Editing a minibinder against a Clp ATPase C-terminal domain

The target is a Clp ATPase C-terminal domain-containing protein.

Target sequence: MQGRLPIRVELRGLTRDDFHRILTEPQANLIKQQQALMETEGVELKFTESAIAAIAEVAEAANRMLDNIGARRLHTVIERVLADISFNAPEKAEEARRAGNPMYTYVVDEAHVRKVMTDLLQKQDLSRYVL

Starting binder sequence: PSPRVRRIRRGRLELRRRNLEPFEEYLDAYELYVVAKRSGDDVSEEELARRKAEATEAYRAYQAQFQEMVREMRELVRRLDR

Here is the predicted structure of the unmutated complex.
């Protein structure tokens, strides 16, 4: 026995609805957590409803097209979705304050999330060739 | 980038590194609950309740560290804005 149960894992892989439930669960709302963190840097972070649905879709698709890492895929997707704003937040917030705005507003839409899927596939291709 | 920007970026990276493992442990525990809830007759109500309790406990541990991270970031930004 190889110490894992691959058949059970394959039969019970997380669905798009599972990922959406994890994203929006009231006790563990990952969206609210990211919003709270960005707020400390002066960024008001917003997600459209279609962006949230797309995050769940991208996470499910990535687990099917890459290696299946379960719910940890949400961490990878969310980190990639927020990479640019996280890097630029201090400068964007400073610019907003100089313009008289207490916070910089950043909206995550569906198109941005789908671009993240493209970027994830490109990284997997490069990693496969290097390794 | 300015010294302020560099300090904020460094502080955020350090705090995120401290929270990575608790965050992923929480995600693993919640996955077990979600899969069990979806599985119907394959999982007893006692097992479902146990997995829910384990996910709740993992959430509380993660939440405590996350709230500390938020407080530390607020304090860092406040000091740099003096």
């Amino acid at each position: 026995m190889q110490g894992r149960l691959p058949i059970r894992v394959e039969l019970r892989g997380l669905t798009r609805d599972d990922f959406h439930r994890i994203l929006t669960e009231p006790q563990a709302n990952l969206i609210k957590q990211q919003q709270a963190l960005m707020e400390t840097e002066g960024v008001e972070l917003k997600f459209t409803e279609s962006a949230i649905a797309a995050i769940a879709e991208v996470a499910e698709a990535a687990n099917r097209m890459l290696d299946n890492i379960g719910a940890r895929r949400l961490h990878t997707v969310i980190e990639r979705v927020l990479a640019d704003i996280s890097f630029n937040a201090p400068e964007k917030a400073e610019e907003a304050r100089r313009a008289g705005n207490p916070m910089y507003t950043y909206v995550v839409d569906e198109a941005h999330v789908r671009k993240v899927m493209t970027d994830l596939l490109q990284k997997q291709d490069l990693s496969r060739y290097v390794l | 980038p300015s010294p302020r920007v560099r300090r904020i970026r460094r502080g955020r990276l350090e705090l995120r590194r401290r929270n990575l493992e608790p965050f992923e442990e929480y995600l693993d525990a919640y996955e077990l609950y979600v899969v069990a809830k979806r599985s119907g007759d394959d999982v007893s109500e006692e097992e479902l309740a146990r997995r829910k309790a384990e996910a709740t406990e993992a959430y509380r541990a993660y939440q405590a560290q996350f709230q500390e991270m938020v407080r530390e970031m607020r304090e860092l930004v406040r000091r740099l804005d003096r």

All structures and binding outcomes here are computed predictions, not measurements.

1. Problem: Binder Asp28, in the first helix, forms a salt bridge with target Arg72. True or false: Asp28Thr is predicted to favor binding. Solution: False; it is predicted to disfavor binding, and the starting design remains the parent sequence. Thr28 finds no steady partner, probably because a short, neutral side chain cannot pair with arginine.

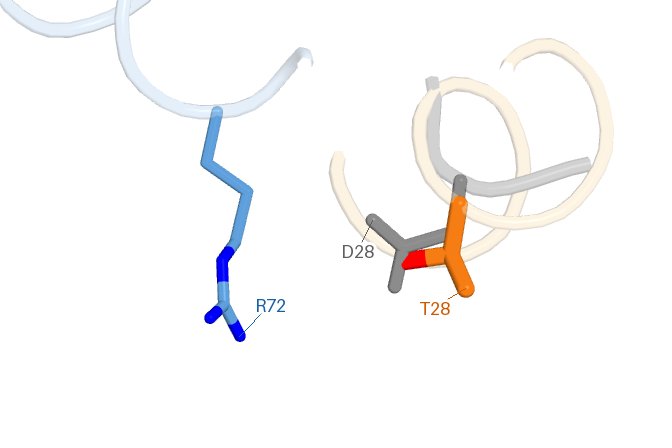
Asp28Thr beside target Arg72, with the old side chain gray, the new one orange and target residues blue. Throughout, dashed lines are the polar contacts of just the one model drawn; the discussion ignores those that don't recur across predictions.

2. Problem: Binder Val5 touches target Pro90 and Glu91, Leu27 touches target Ala71, and second-helix Arg74 touches target Thr40. Do Val5Ala, Leu27Trp and Arg74Gly together compromise predicted recognition? Solution: Yes, and they are dropped. Ala5 keeps only Pro90, Trp27 adds target Ile22 and Ala28, and Gly74 hardly reaches Thr40. Tryptophan may crowd its neighbors, or glycine may loosen the helix, but neither edit is tested alone.

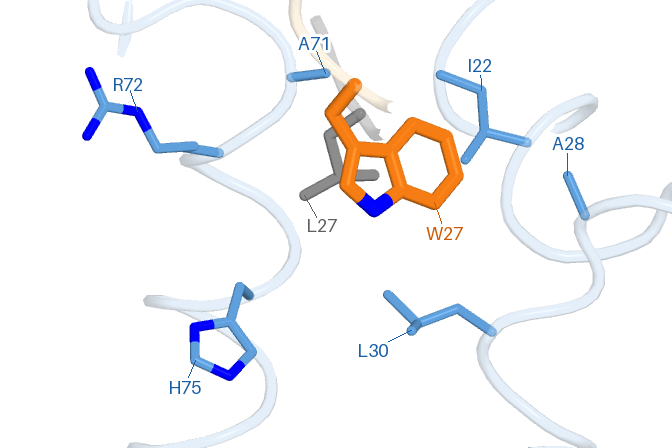
Leu27Trp among target Ile22, Ala28, Ala71 and Arg72.

3. Problem: Binder Tyr30, in the first helix, rests against target Ile22 and Glu25, hydrogen bonding to the latter. Does Tyr30Met strengthen the binder's modelled hold? Solution: Yes, predicted binding strengthens, and the edit joins the parent sequence. Met30 touches both residues without the hydrogen bond, while binder Val34 now reaches Ile22 and binder Arg4 meets target Glu94. Flexible methionine may fit this partly hydrophobic patch better than a rigid ring.

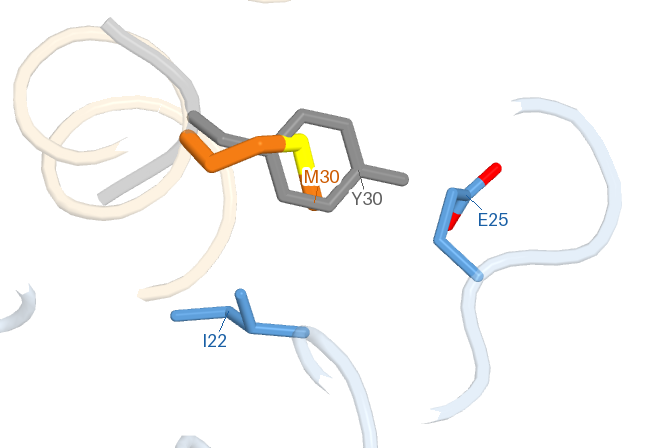
Tyr30Met beside target Ile22 and Glu25.

4. Problem: Binder Arg4 and Arg38 form salt bridges with target Glu94 and Asp18, respectively, and binder Phe66 touches target Gln33. Do Arg4Leu, Arg38Leu and Phe66Met strengthen predicted binding? Solution: No, it gets far weaker, and the parent sequence stands. Leu4 has no lasting contact, Leu38 touches Asp18 without charge pairing, and Met66 meets Gln33 and target Leu37. The lost salt bridges and lost ring may all contribute, though their effects cannot be separated.

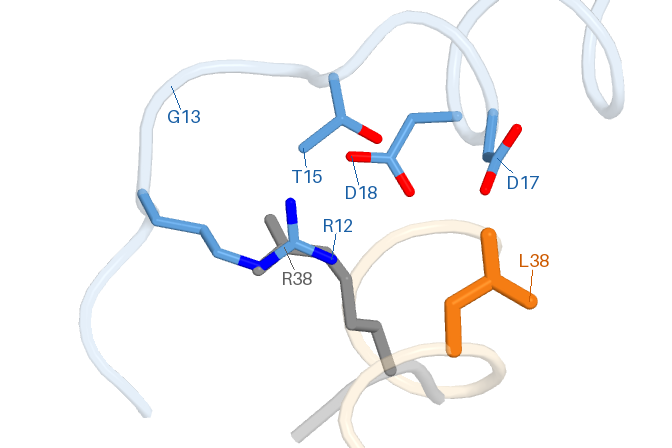
Arg38Leu near target Arg12, Gly13 and Asp18.

5. Problem: Binder Val5 still touches target Pro90 and Glu91, Leu27 target Ala71, and Arg74 target Thr40. Do Val5His, Leu27Tyr and Arg74Tyr leave predicted binding unchanged? Solution: No, it falls sharply, and they are discarded. Each keeps its partners, His5 adds a hydrogen bond to target Glu94, and Tyr27 reaches target Ile22. However, binder Arg4 and Arg9 lose their salt bridges. The added bulk may disturb the fit, with no single edit shown responsible.

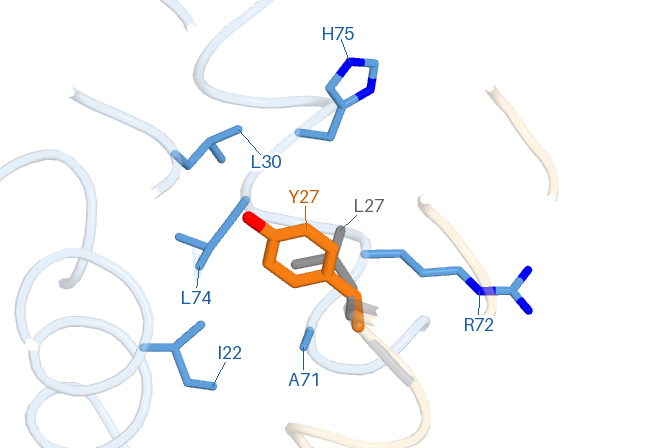
Leu27Tyr among target Ile22, Leu30, Ala71 and Arg72.

6. Problem: Binder Arg9 lies against target Phe87, hydrogen bonds to its backbone and pairs with target Glu91. Binder Val5 touches target Pro90 and Glu91, and Arg38 pairs with target Asp18. What do Val5Ala, Arg9Ile and Arg38Lys do to predicted affinity? Solution: Nothing meaningful, so none is kept. Ala5 and Lys38 preserve their contacts, while Ile9 trades polar bonds for packing on Phe87 and Pro90. New target contacts from binder Pro1, Ser2 and Ile8 may help compensate.

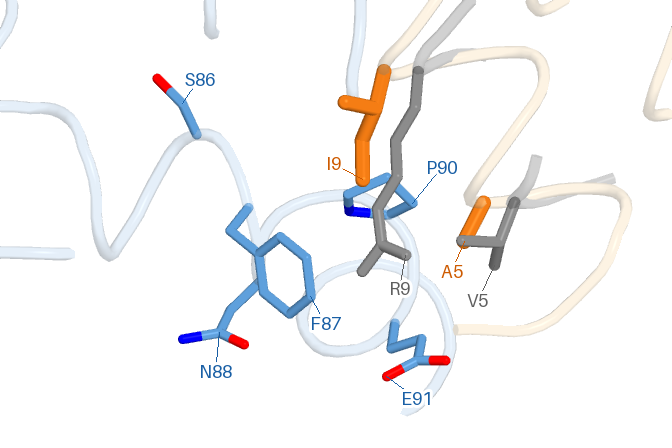
Arg9Ile and Val5Ala near target Phe87, Pro90 and Glu91.

7. Problem: Binder Arg38, late in the first helix, pairs with target Asp18. True or false: Arg38His would favor binding in the model. Solution: False; predicted binding is unaffected, and arginine stays. His38 leaves Asp18 and leans on target Arg21, suggesting that this salt bridge is replaceable.

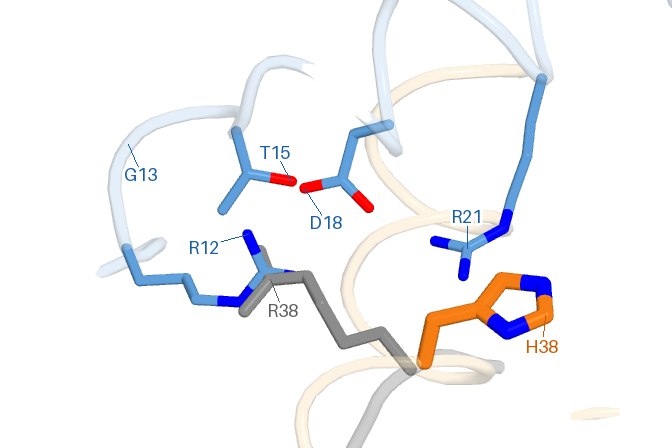
Arg38His near target Asp18 and Arg21.

8. Problem: Binder Phe66, in the second helix, rests on target Gln33. Does Phe66Leu compromise predicted recognition? Solution: Yes, and the edit is rejected. Leu66 still touches Gln33, but contacts shift elsewhere, and binder Tyr59 loses its hydrogen bond to the target Gln27 backbone. A broad aromatic ring may seat this helix better.

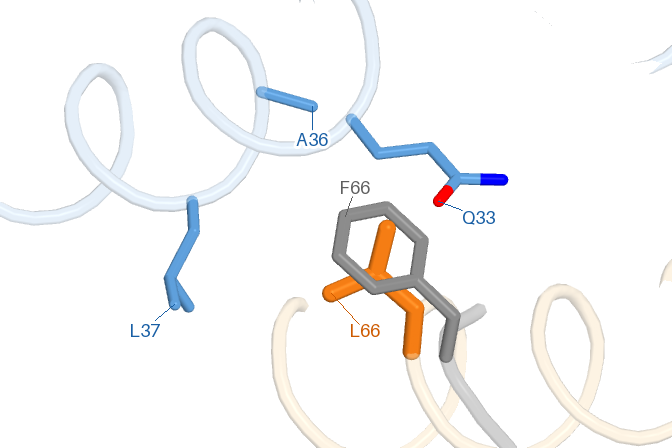
Phe66Leu beside target Gln33, Ala36 and Leu37.

9. Problem: Binder Arg12 pairs with target Glu41 and hydrogen bonds to the target Ser86 backbone. Does Arg12Leu tighten the binder's predicted grip? Solution: No, it stays roughly where it was, as does the parent sequence. Leu12 and binder Val70 now both touch target Leu37, so hydrophobic packing plausibly offsets the lost polar bonds.

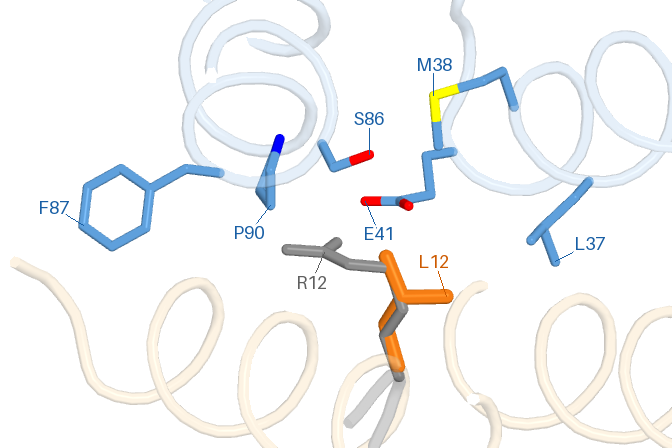
Arg12Leu among target Leu37, Glu41 and Ser86.

10. Problem: Binder Arg9 contacts target Phe87, including its backbone, and pairs with target Glu91. Does Arg9Met strengthen predicted binding? Solution: No, it becomes much weaker, and arginine is retained. Met9 keeps only the packing on Phe87. Ile9 also lacked the polar bonds, but it reached target Pro90 and came with other edits, so their loss may be costly when nothing compensates.

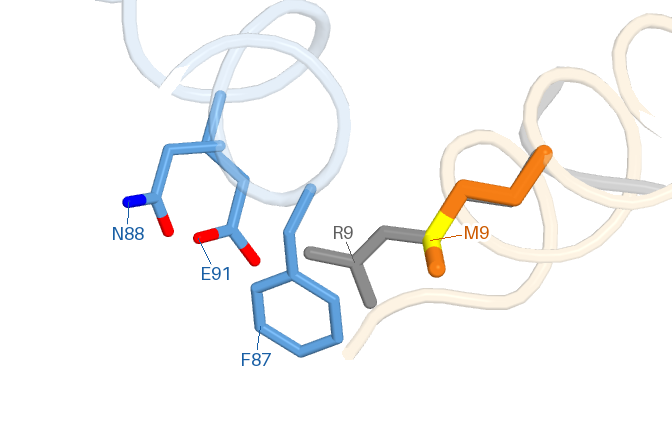
Arg9Met beside target Phe87, Asn88 and Glu91.

11. Problem: Binder Tyr59, in the second helix, covers target loop residues Gln27 and Ala28 and hydrogen bonds to the Gln27 backbone. Does Tyr59Leu leave predicted binding unchanged? Solution: Yes, and it is not adopted. Leu59 covers the same residues, while binder Gln63 bonds to that backbone, probably standing in for tyrosine's hydroxyl.

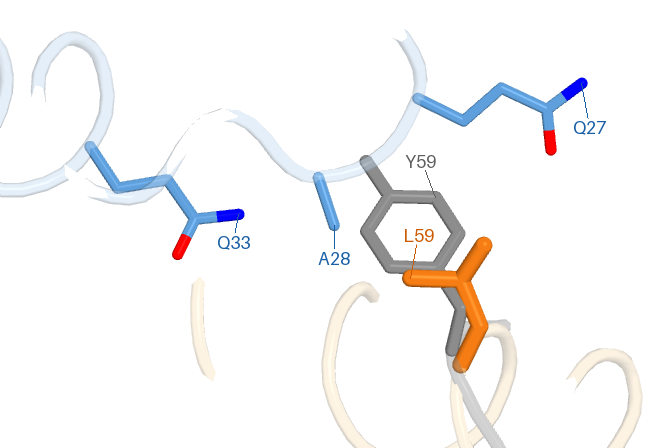
Tyr59Leu near target Gln27, Ala28 and Gln33.

12. Problem: Binder Phe23, midway along the first helix, touches target Leu30 and His75. What does Phe23Leu do to computed affinity? Solution: It holds steady, and phenylalanine stays. Leu23 keeps only His75, while binder Leu27 gains target Arg72. A smaller hydrophobic side chain apparently suffices.

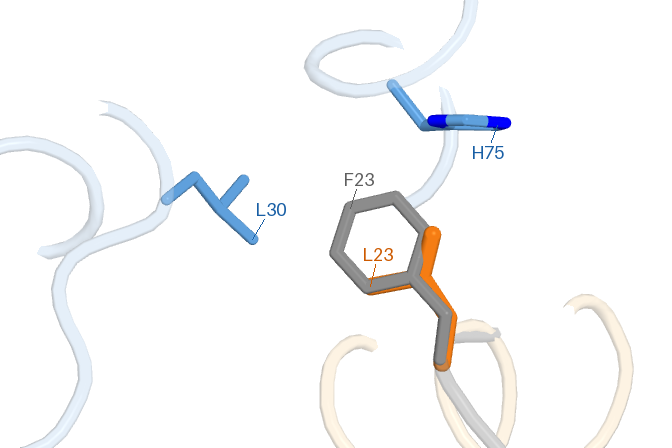
Phe23Leu beside target Leu30 and His75.

13. Problem: Binder Val5 touches target Pro90 and Glu91, Glu24 pairs with target Arg72, and Val35 only grazes target Leu14. True or false: Val5Ala, Glu24His and Val35Leu are predicted to favor binding. Solution: True, and all three enter the parent sequence. Ala5 keeps Pro90, His24 packs against and hydrogen bonds to Arg72 and target His75, and Leu35 settles onto Leu14. Histidine's polar ring and leucine's longer reach are plausible contributors, but neither is isolated.

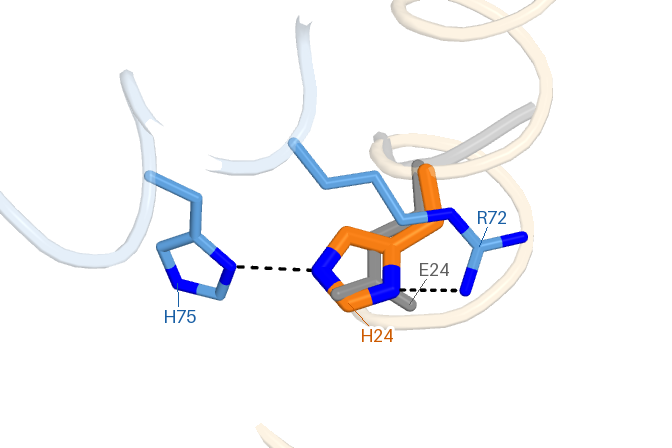
Glu24His beside target Arg72 and His75.

14. Problem: Binder Phe66 now touches target Gln33 and Leu37. Does Phe66Tyr compromise modelled recognition? Solution: No, it is unaffected, and the edit is set aside. Tyr66 loses Leu37 but still rests on Gln33 and hydrogen bonds to its backbone. Given leucine's earlier cost, the ring seems to be the useful feature.

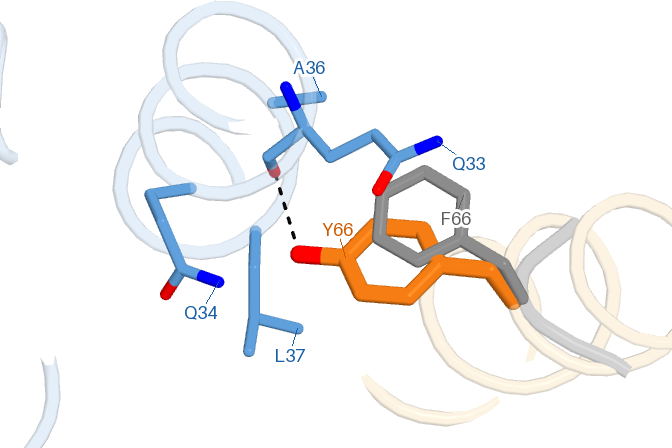
Phe66Tyr near target Gln33, Gln34 and Leu37.

15. Problem: Binder Arg38 pairs with target Asp18 and hydrogen bonds to the target Gly13 backbone, close to the like charge of target Arg12. Does Arg38Lys strengthen the binder's predicted hold? Solution: No, it stays much the same, and arginine remains. Lys38 keeps the salt bridge but loses both the backbone bond and the close like-charge approach, changes that may cancel.

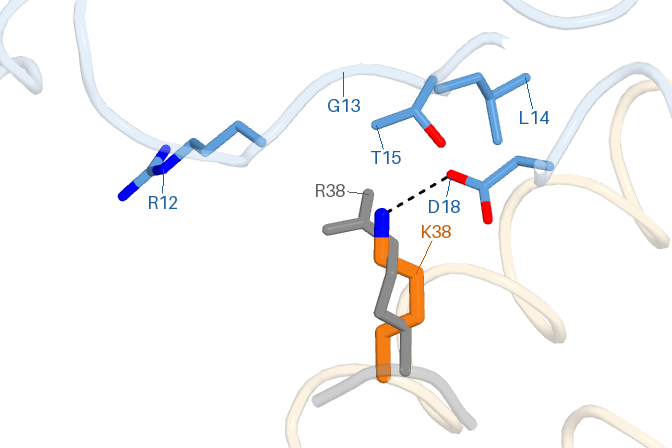
Arg38Lys near target Arg12, Gly13 and Asp18.

16. Problem: Binder Arg16, in the first helix, just brushes target Gln34 and Leu37. Does Arg16Glu strengthen predicted binding? Solution: No, it stays about the same, and the edit is not kept. Glu16 only skims Leu37, so charge probably matters little this far from a partner.

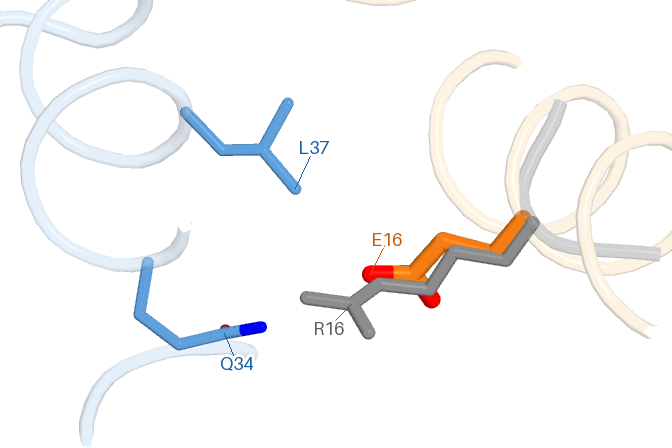
Arg16Glu near target Gln34 and Leu37.

17. Problem: Binder Val34 touches target Asp18 and Ile22. Does Val34Ile leave predicted binding unchanged? Solution: Yes, and valine stays. Ile34 has the same partners, while binder Arg38 loses its packing on Asp18. The extra methyl group apparently adds little.

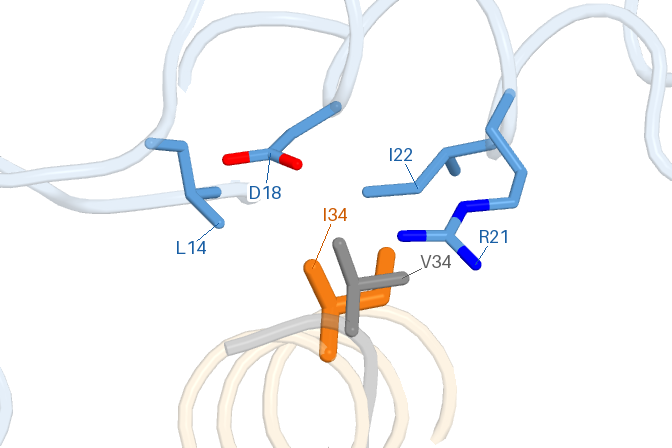
Val34Ile among target Leu14, Asp18 and Ile22.

The best design comes from trial 13 and carries Val5Ala, Glu24His, Tyr30Met and Val35Leu. Its interface is confidently modelled, and it is predicted to bind far better than the starting design.

Final binder sequence: PSPRARRIRRGRLELRRRNLEPFHEYLDAMELYVLAKRSGDDVSEEELARRKAEATEAYRAYQAQFQEMVREMRELVRRLDR

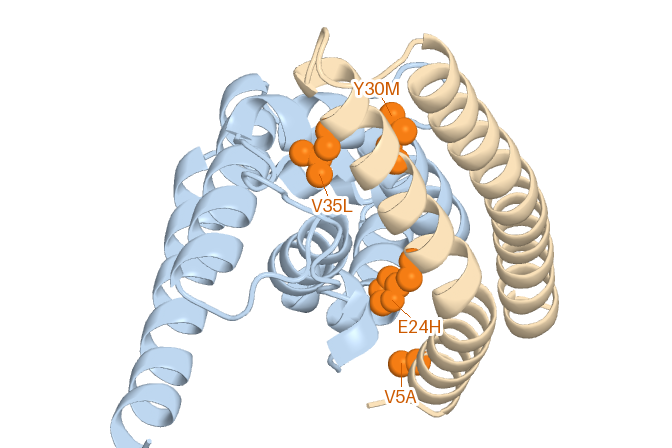
The final complex, with the target pale blue, the binder pale orange and side chains that differ from the start as orange spheres.

Against this target, the predictions favor arginine at binder position 9, facing target Phe87 and Glu91, and aspartate at 28, facing target Arg72. They favor methionine over tyrosine at 30, against target Ile22, and an aromatic ring at 66, against target Gln33. Histidine at 24, facing target Arg72 and His75, and leucine at 35, on target Leu14, are favored as a set with alanine at 5. Binder positions 12, 16, 23, 34, 38 and 59 tolerate the edits tested singly there.

The predictions disfavor threonine at 28, methionine at 9 and leucine at 66. On evidence from combined edits only, they also discourage bulky aromatics at 27 and replacing the arginines at 4 and 38 together with leucine.